# A nanobody's interface with a DUF892 family protein

The target was a bacterial protein of the DUF892 family. Its site was a mostly helical surface, with hydrophobic side chains bordered by polar groups and short loops.

Target sequence: MELQDHLHATLKGMMEAINTGATESLVAQIKKIDEIGEALGTEAPPMLRHYLEKRSYAKALDFLEGRDETAAPNC

Starting nanobody (VHH) sequence: QLQLVESGGGLVQAGGSMRLSCAASGSISGYLMGWHRQAPGKQRELVAAIIFDMTRYDDSVKGRFTISRDNTKNTVYLQMNSLKVEDTAVYYCAREASVGTGPDYWGQGTQVTVSS

This is the structural model for those sequences.
């Protein structure tokens, strides 16, 4: 599984945890996102890297799902 | 010890708008912050929550309420539009405990009354 696919799955899981209130693993999910972001490094798309550095996780998820082609990032 | 202070409540006619503020005495960056409400005779319920740029809303307020935050002021906002009589409640600001067992800090609440 590619690192970017792993990142995508983790972001979806975090969003679901917030939406359902099952937030006991939120700290671990944030740590995992940070680890994957570091592993991707400069090979990640520049906007995705920017969103992760700014902790704009909803925007990072939108980017990975192809919804962010025209958005102005709030970074 | 974190203190949370709500303001902005009051009386408003149905269909109107109101903005609540929650000022924190310390940093709220990285915490799940929420607005809850309690109507007379009912249990306190989550209305909206925010961490970073991620938000959650109760179905009853989606499209009408917007939660936001300003980390430079350690403040969380709740913009309430298209208010209904059913929105009448005491609104509480809260910070979620880091282990997800519910809020560990509460404000004293601000009354919102929506009249027809």
């Amino acid at each position: 599984m590619e690192l970017q696919d792993h990142l995508h799955a983790t972001l979806k899981g975090m969003m679901e945890a917030i939406n359902t209130g099952a937030t006991e693993s939120l700290v671990a999910q944030i740590k995992k996102i940070d680890e994957i972001g570091e592993a991707l490094g400069t090979e990640a798309p520049p906007m995705l890297r920017h969103y992760l550095e700014k902790r704009s996780y909803a925007k990072a998820l939108d980017f990975l799902e192809g919804r962010d082609e025209t958005a102005a990032p709030n970074c | 010890q974190l203190q949370l202070v709500e303001s902005g409540g009051g009386l408003v006619q149905a269909g109107g708008s109101m903005r609540l503020s929650c000022a924190a005495s310390g940093s709220i960056s990285g915490y799940l912050m929420g607005w809850h409400r309690q109507a007379p005779g009912k249990q306190r319920e989550l209305v909206a929550a925010i961490i970073f740029d991620m938000t959650r809303y109760d179905d009853s307020v989606k499209g009408r309420f917007t939660i936001s935050r300003d980390n430079t002021k350690n403040t969380v906002y709740l913009q309430m539009n298209s208010l209904k009589v059913e929105d009448t409640a005491v609104y509480y600001c809260a910070r979620e405990a880091s282990v997800g067992t519910g809020p560990d800090y509460w404000g004293q609440g601000t009354q919102v009354t929506v009249s027809s």

Numbering runs sequentially along each chain, without an antibody scheme. All structures and binding outcomes were computed, not measured.

## The CDR2 loop and its surroundings

The first trial put glutamate in place of Phe52, which lay against target Ile30, Arg55 and Tyr57. Under this swap, predicted affinity fell. The variant could not be placed reliably, but a carboxylate was probably a poor substitute for a ring among those side chains.

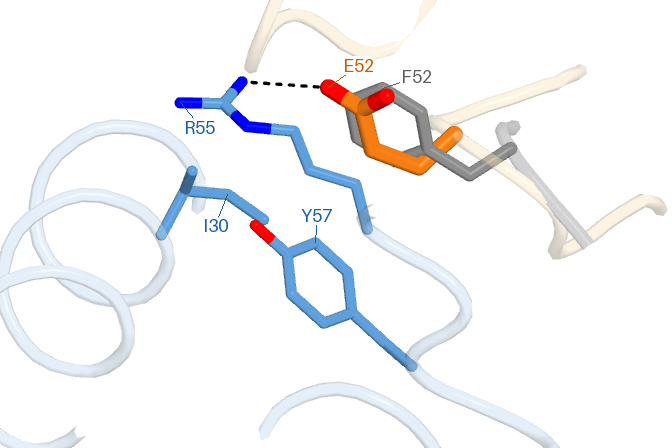
Glutamate (orange) in place of Phe52 (gray), with target Ile30, Arg55 and Tyr57 (blue). Here and below, any dashes link polar atoms that lie close in one sampled model; some don't hold up in repeat predictions, and the text doesn't count them.

Next came glutamate in place of Arg56, which touched target Ile18 and Asn19 and hydrogen-bonded to the latter's backbone. The variant's computed affinity sank far below that of the current lead, still the starting design. No dependable pose emerged; plausibly, glutamate could not replace arginine as a hydrogen-bond donor.

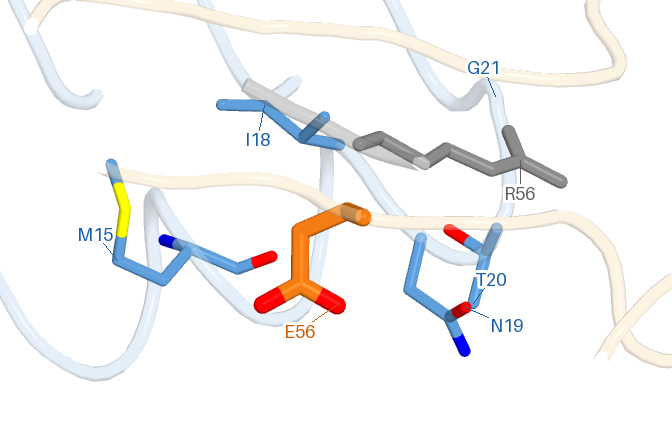
Glutamate in place of Arg56, near target Ile18 and Asn19.

Glutamine in place of Asp53 altered a residue that rested on target Ser56, Tyr57 and Ala58 and hydrogen-bonded to the backbone of Tyr57, Ala58 and Lys59. This variant was predicted to bind far less strongly than the current lead. Its placement was uncertain. Aspartate suits the exposed backbone amides at the start of a helix, a role that longer, neutral glutamine may have filled badly.

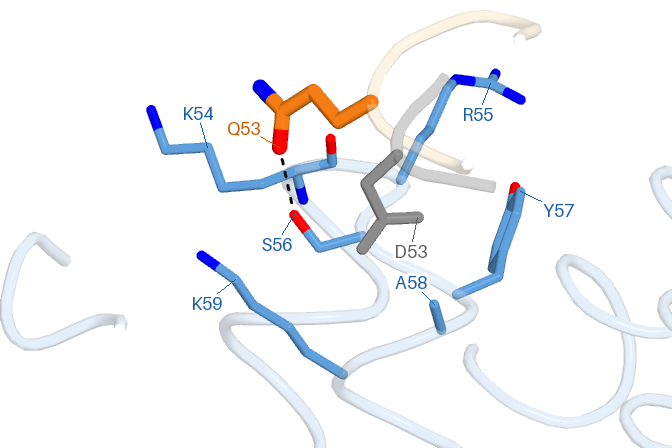
Glutamine in place of Asp53, beside target Lys54 through Lys59.

Phenylalanine in place of Ile51 enlarged a side chain that touched only target Ile18. The swap was predicted to enhance affinity, and this variant became the current lead. The ring reached target Met14, Ile18, Leu26 and Ile30, apparently filling a hydrophobic hollow, while binder Leu32 gained contact with target Thr23.

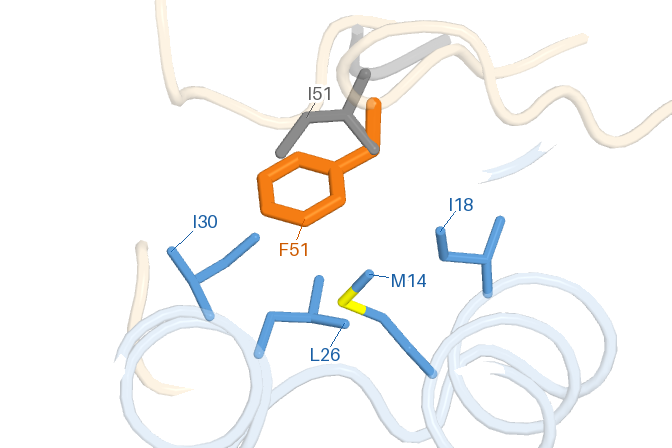
Phenylalanine in place of Ile51, among target Met14, Ile18, Leu26 and Ile30.

Valine in place of Met54 shortened a residue spanning target Met14, Met15, Ile18, Tyr57 and Ala58. The prediction put it behind the current lead. Valine kept only Met15, Ile18 and Ala58, and binder Phe52 lost target Ile30, suggesting that methionine's flexible reach mattered.

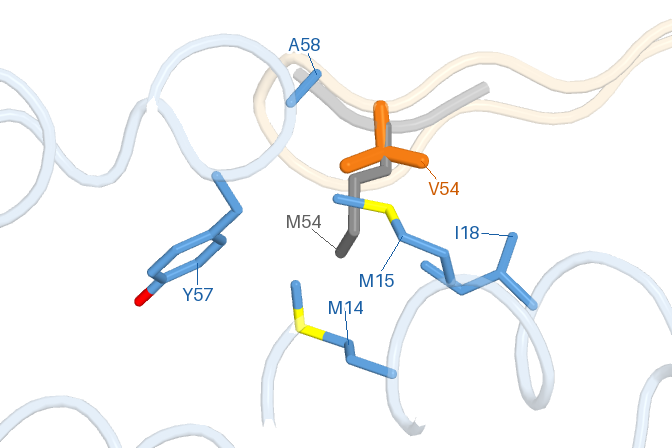
Valine in place of Met54, with target Met14, Met15, Ile18, Tyr57 and Ala58.

Serine was then tried in place of Arg56, which in the current lead lay along target Ile18 and Asn19. Modelled affinity moved downward. Serine touched both residues and hydrogen-bonded to Asn19, so the contacts did not readily explain the drop.

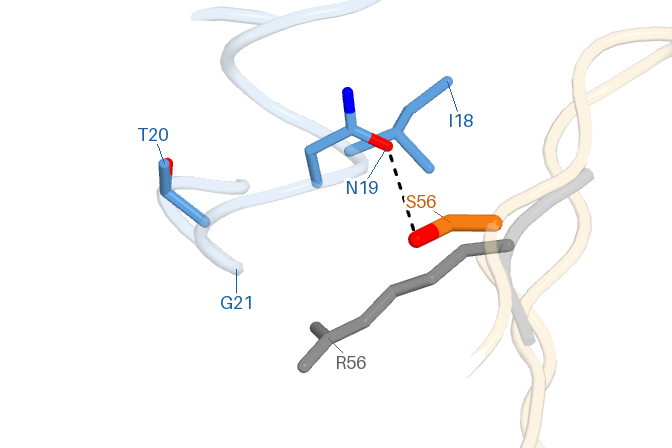
Serine in place of Arg56, beside target Ile18 through Gly21.

One trial combined asparagine in place of Leu32, leucine in place of Asp53 and valine in place of Met54. The old residues met, respectively, target Thr23, the Ser56 to Lys59 stretch and the patch around Met14. Expected affinity dropped far below the current lead's, and no trustworthy pose resulted. Leucine's side chain could not make aspartate's hydrogen bonds, and valine had already fared worse alone, but the blame could not be apportioned.

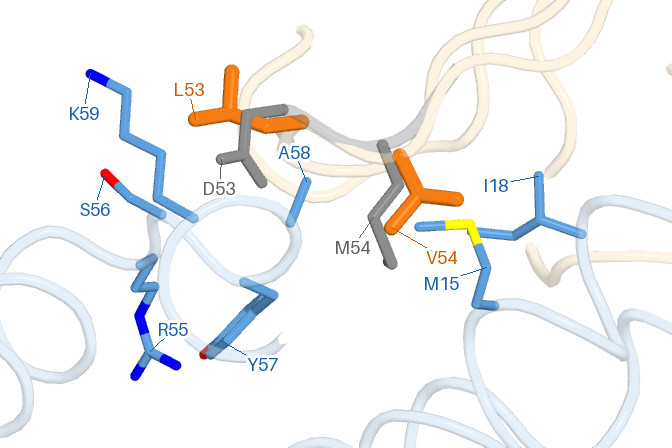
Leucine in place of Asp53 and valine in place of Met54, overlaid on the earlier design's pose near target Met15, Ile18 and Tyr57.

Isoleucine in place of Arg56 brought a branched hydrocarbon to the position touching target Ile18 and Asn19. The variant was computed to bind far more weakly than the current lead. Its geometry remained unsettled. With acidic, small polar and hydrophobic replacements all behind, arginine's combination of length and hydrogen-bond donors seemed useful.

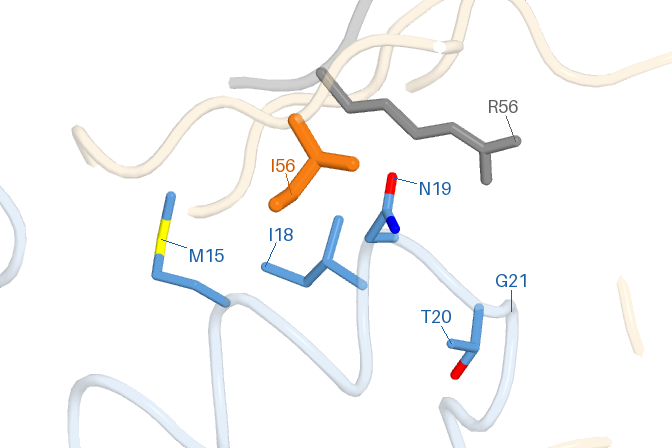
Isoleucine in place of Arg56, near target Ile18 and Asn19.

Tryptophan in place of Phe51 enlarged the ring lying among target Met14, Ile18, Leu26 and Ile30. Compared with the current lead, it was predicted to reduce affinity. The partners stayed the same, leaving the cause unclear, though the hollow may have suited phenylalanine's size better than either isoleucine's or tryptophan's.

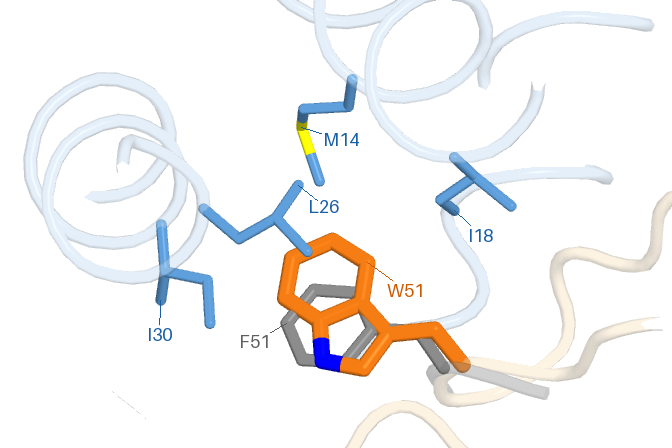
Tryptophan in place of Phe51, among target Met14, Ile18, Leu26 and Ile30.

## The loops around target Thr23

In CDR3, proline in place of Val99 changed a residue that only grazed target Glu24. This variant came out ahead in the prediction and became the current lead. Proline settled against target Thr23 and Leu26, and the backbone of binder Gly100 hydrogen-bonded to Thr23. These gains apparently outweighed binder Leu32 losing target Thr23 and binder Met54 losing target Ala58.

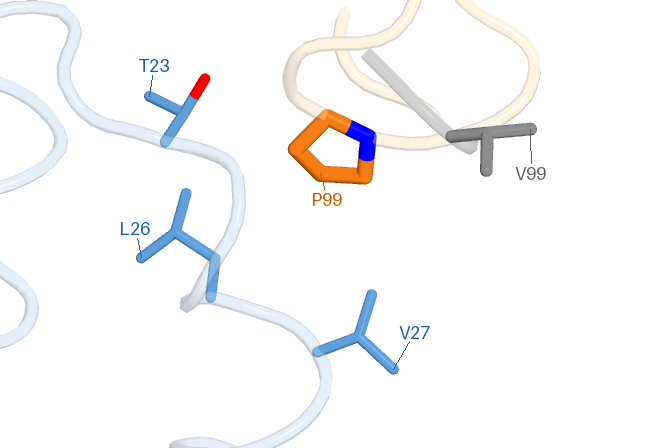
Proline in place of Val99, with the old binder overlaid on the new pose beside target Thr23, Leu26 and Val27.

The next trial joined tyrosine in place of Phe52, arginine in place of Ser98 and threonine in place of Pro99. On the target, phenylalanine had touched Ile30, Arg55 and Tyr57, serine had brushed Val27, and proline had met Thr23 and Leu26. Predicted affinity moved upward, and all three swaps were carried forward.

Tyrosine kept the same partners, arginine lay against target Val27, and threonine only skimmed target Glu24. Binder Leu32, Phe51 and Met54 picked up target Thr23, Met14 and Leu11, respectively, while binder Gly100 lost its hydrogen bond. Broader packing may have helped, but no single swap could be credited.

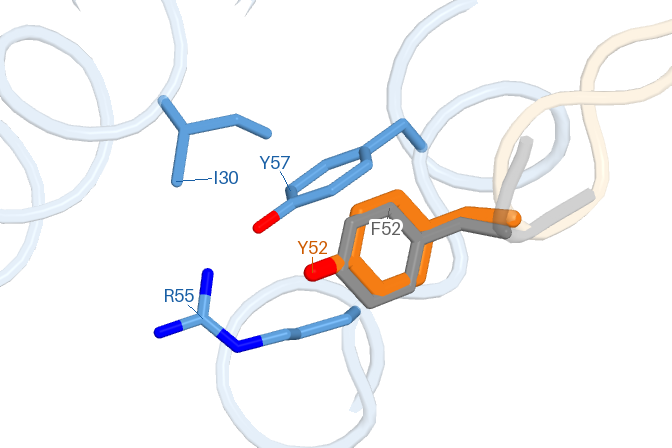
Tyrosine in place of Phe52, with target Ile30, Arg55 and Tyr57.

In CDR1, lysine in place of Leu32 added charge where leucine touched target Ile18 and Thr23. Computed affinity sank far below the current lead's. Lysine hydrogen-bonded to the backbone of target Ile18 and Gly21, but binder Arg56 lost its bond to the Ile18 backbone, and binder Phe51 and Met54 lost target Met14 and Leu11, respectively. The new bonds probably could not repay the cost of burying a charge and disturbing neighbours.

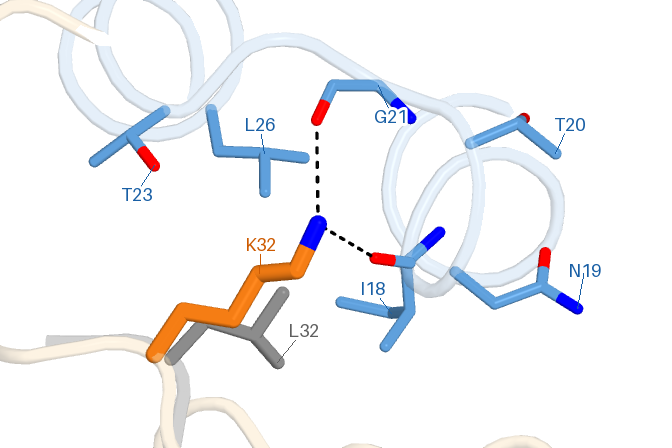
Lysine in place of Leu32, near target Ile18, Gly21 and Thr23.

Isoleucine in place of Gly100 added bulk where the binder just brushed target Thr23 and Glu24. This variant was predicted to bind much less strongly than the current lead. Isoleucine found no lasting contact, and binder Met54 lost target Leu11. The loop may have needed glycine's small size or backbone freedom.

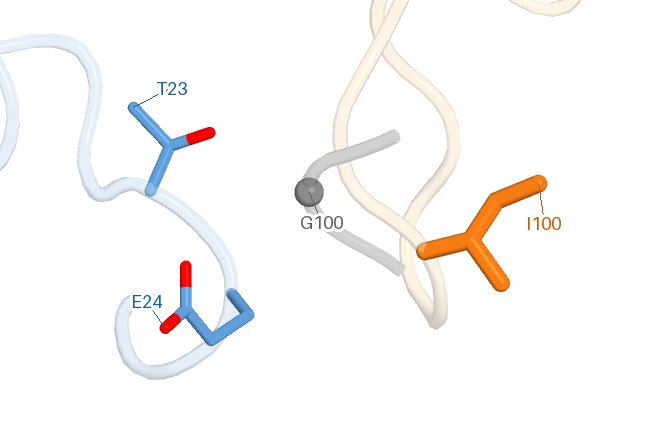
Isoleucine in place of Gly100, with target Thr23 and Glu24.

Aspartate in place of Glu96 shortened a side chain that had no stable target contact. The swap was predicted to enhance affinity and entered the current lead. Aspartate touched and hydrogen-bonded to target Thr23, and binder Gly100 regained its backbone bond there, although binder Leu32 lost Thr23 and binder Met54 lost target Leu11. The shorter chain probably positioned the same charge better for threonine.

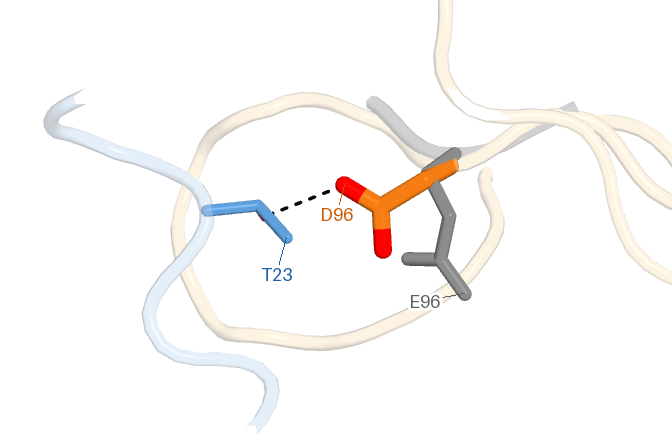
Aspartate in place of Glu96, beside target Thr23.

## CDR2 and CDR3 across the site

Another trial combined tryptophan in place of Phe51, leucine in place of Arg98 and threonine in place of Gly100. Phenylalanine had occupied the hydrophobic hollow, arginine had touched target Val27, and glycine's backbone had bonded to target Thr23. The prediction left this variant far behind the current lead.

Tryptophan added target Tyr57, leucine shifted to target Thr23 and Leu26, and threonine made no persistent contact. Binder Leu32 and Met54 both lost target Ile18, and binder Asp96 lost its hydrogen bond. Disrupted bonding around Thr23 plausibly contributed, though the swaps' effects could not be separated.

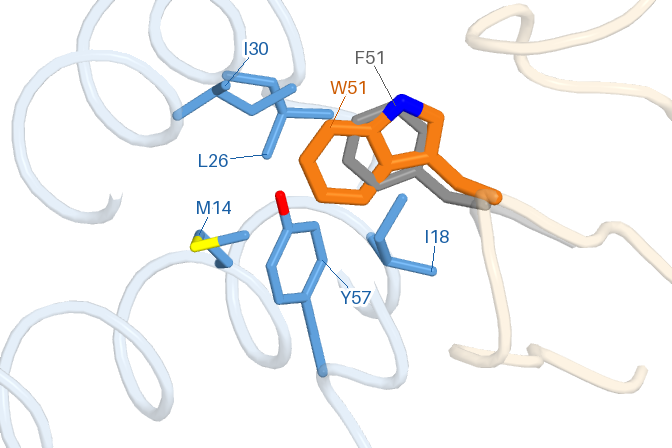
Tryptophan in place of Phe51, with target Met14, Ile18, Leu26, Ile30 and Tyr57.

Leucine in place of Tyr52 changed the residue resting on target Ile30, Arg55 and Tyr57. Under this swap, modelled affinity fell steeply. Leucine retained Arg55 and Tyr57 but missed Ile30. Together with the glutamate result, this suggested a need for an aromatic ring's reach and flat face.

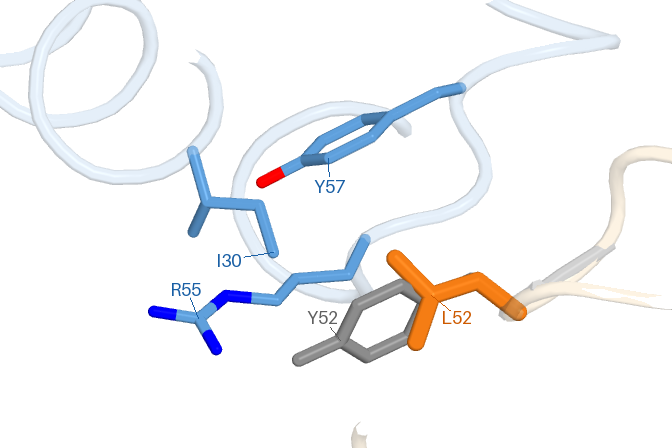
Leucine in place of Tyr52, with target Ile30, Arg55 and Tyr57.

Threonine in place of Asp53 came with glycine in place of Arg98 and threonine in place of Gly100. The old residues engaged, respectively, the target's Ser56 to Lys59 stretch, Val27 and Thr23. Expected affinity sank far below the current lead's. Without a reliable pose the cause stayed open, although other swaps at binder positions 53 and 100 had each been costly alone.

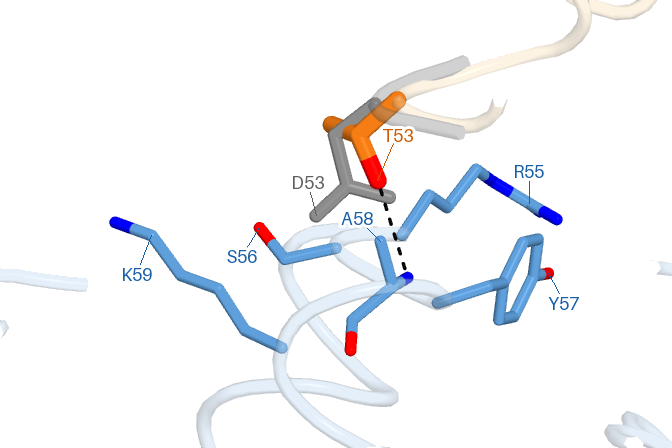
Threonine in place of Asp53, beside target Arg55 through Lys59.

## The whole interface

The best design carried Phe51, Tyr52, Asp96, Arg98 and Thr99. It was predicted to bind far better than the start, with a confidently modelled interface.

Final sequence: QLQLVESGGGLVQAGGSMRLSCAASGSISGYLMGWHRQAPGKQRELVAAIFYDMTRYDDSVKGRFTISRDNTKNTVYLQMNSLKVEDTAVYYCARDARTGTGPDYWGQGTQVTVSS

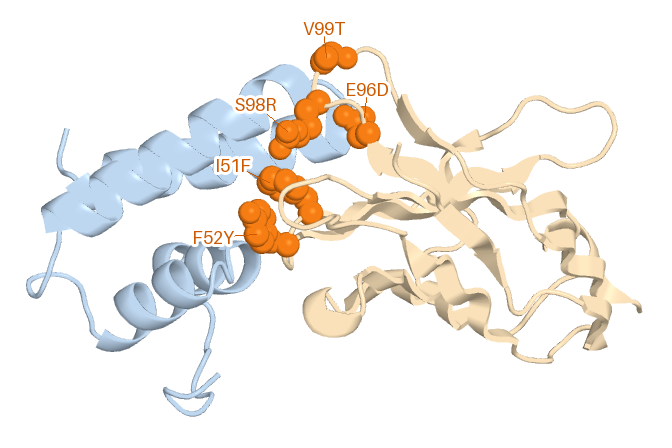
The final complex, with the target pale blue, the binder pale orange and side chains differing from the start as orange spheres.

The predictions favored a hydrophobic centre built from CDR2: phenylalanine at 51 among target Met14, Ile18, Leu26 and Ile30, an aromatic ring at 52 against target Ile30, Arg55 and Tyr57, and a long, flexible methionine at 54. Beside these, they favored side chains that hydrogen-bonded to the target's backbone, with aspartate at 53 for Tyr57 through Lys59 and arginine at 56 for Ile18 and Asn19.

Around that centre, they favored leucine at binder position 32 against target Ile18, and a short aspartate at 96 and glycine at 100 for target Thr23. Arginine at 98 covered target Val27, though it was supported only in combination. The changes to avoid were lysine at 32, tryptophan at 51, loss of the ring at 52, shortening at 54, bulk at 100, and replacement of binder Asp53 or Arg56.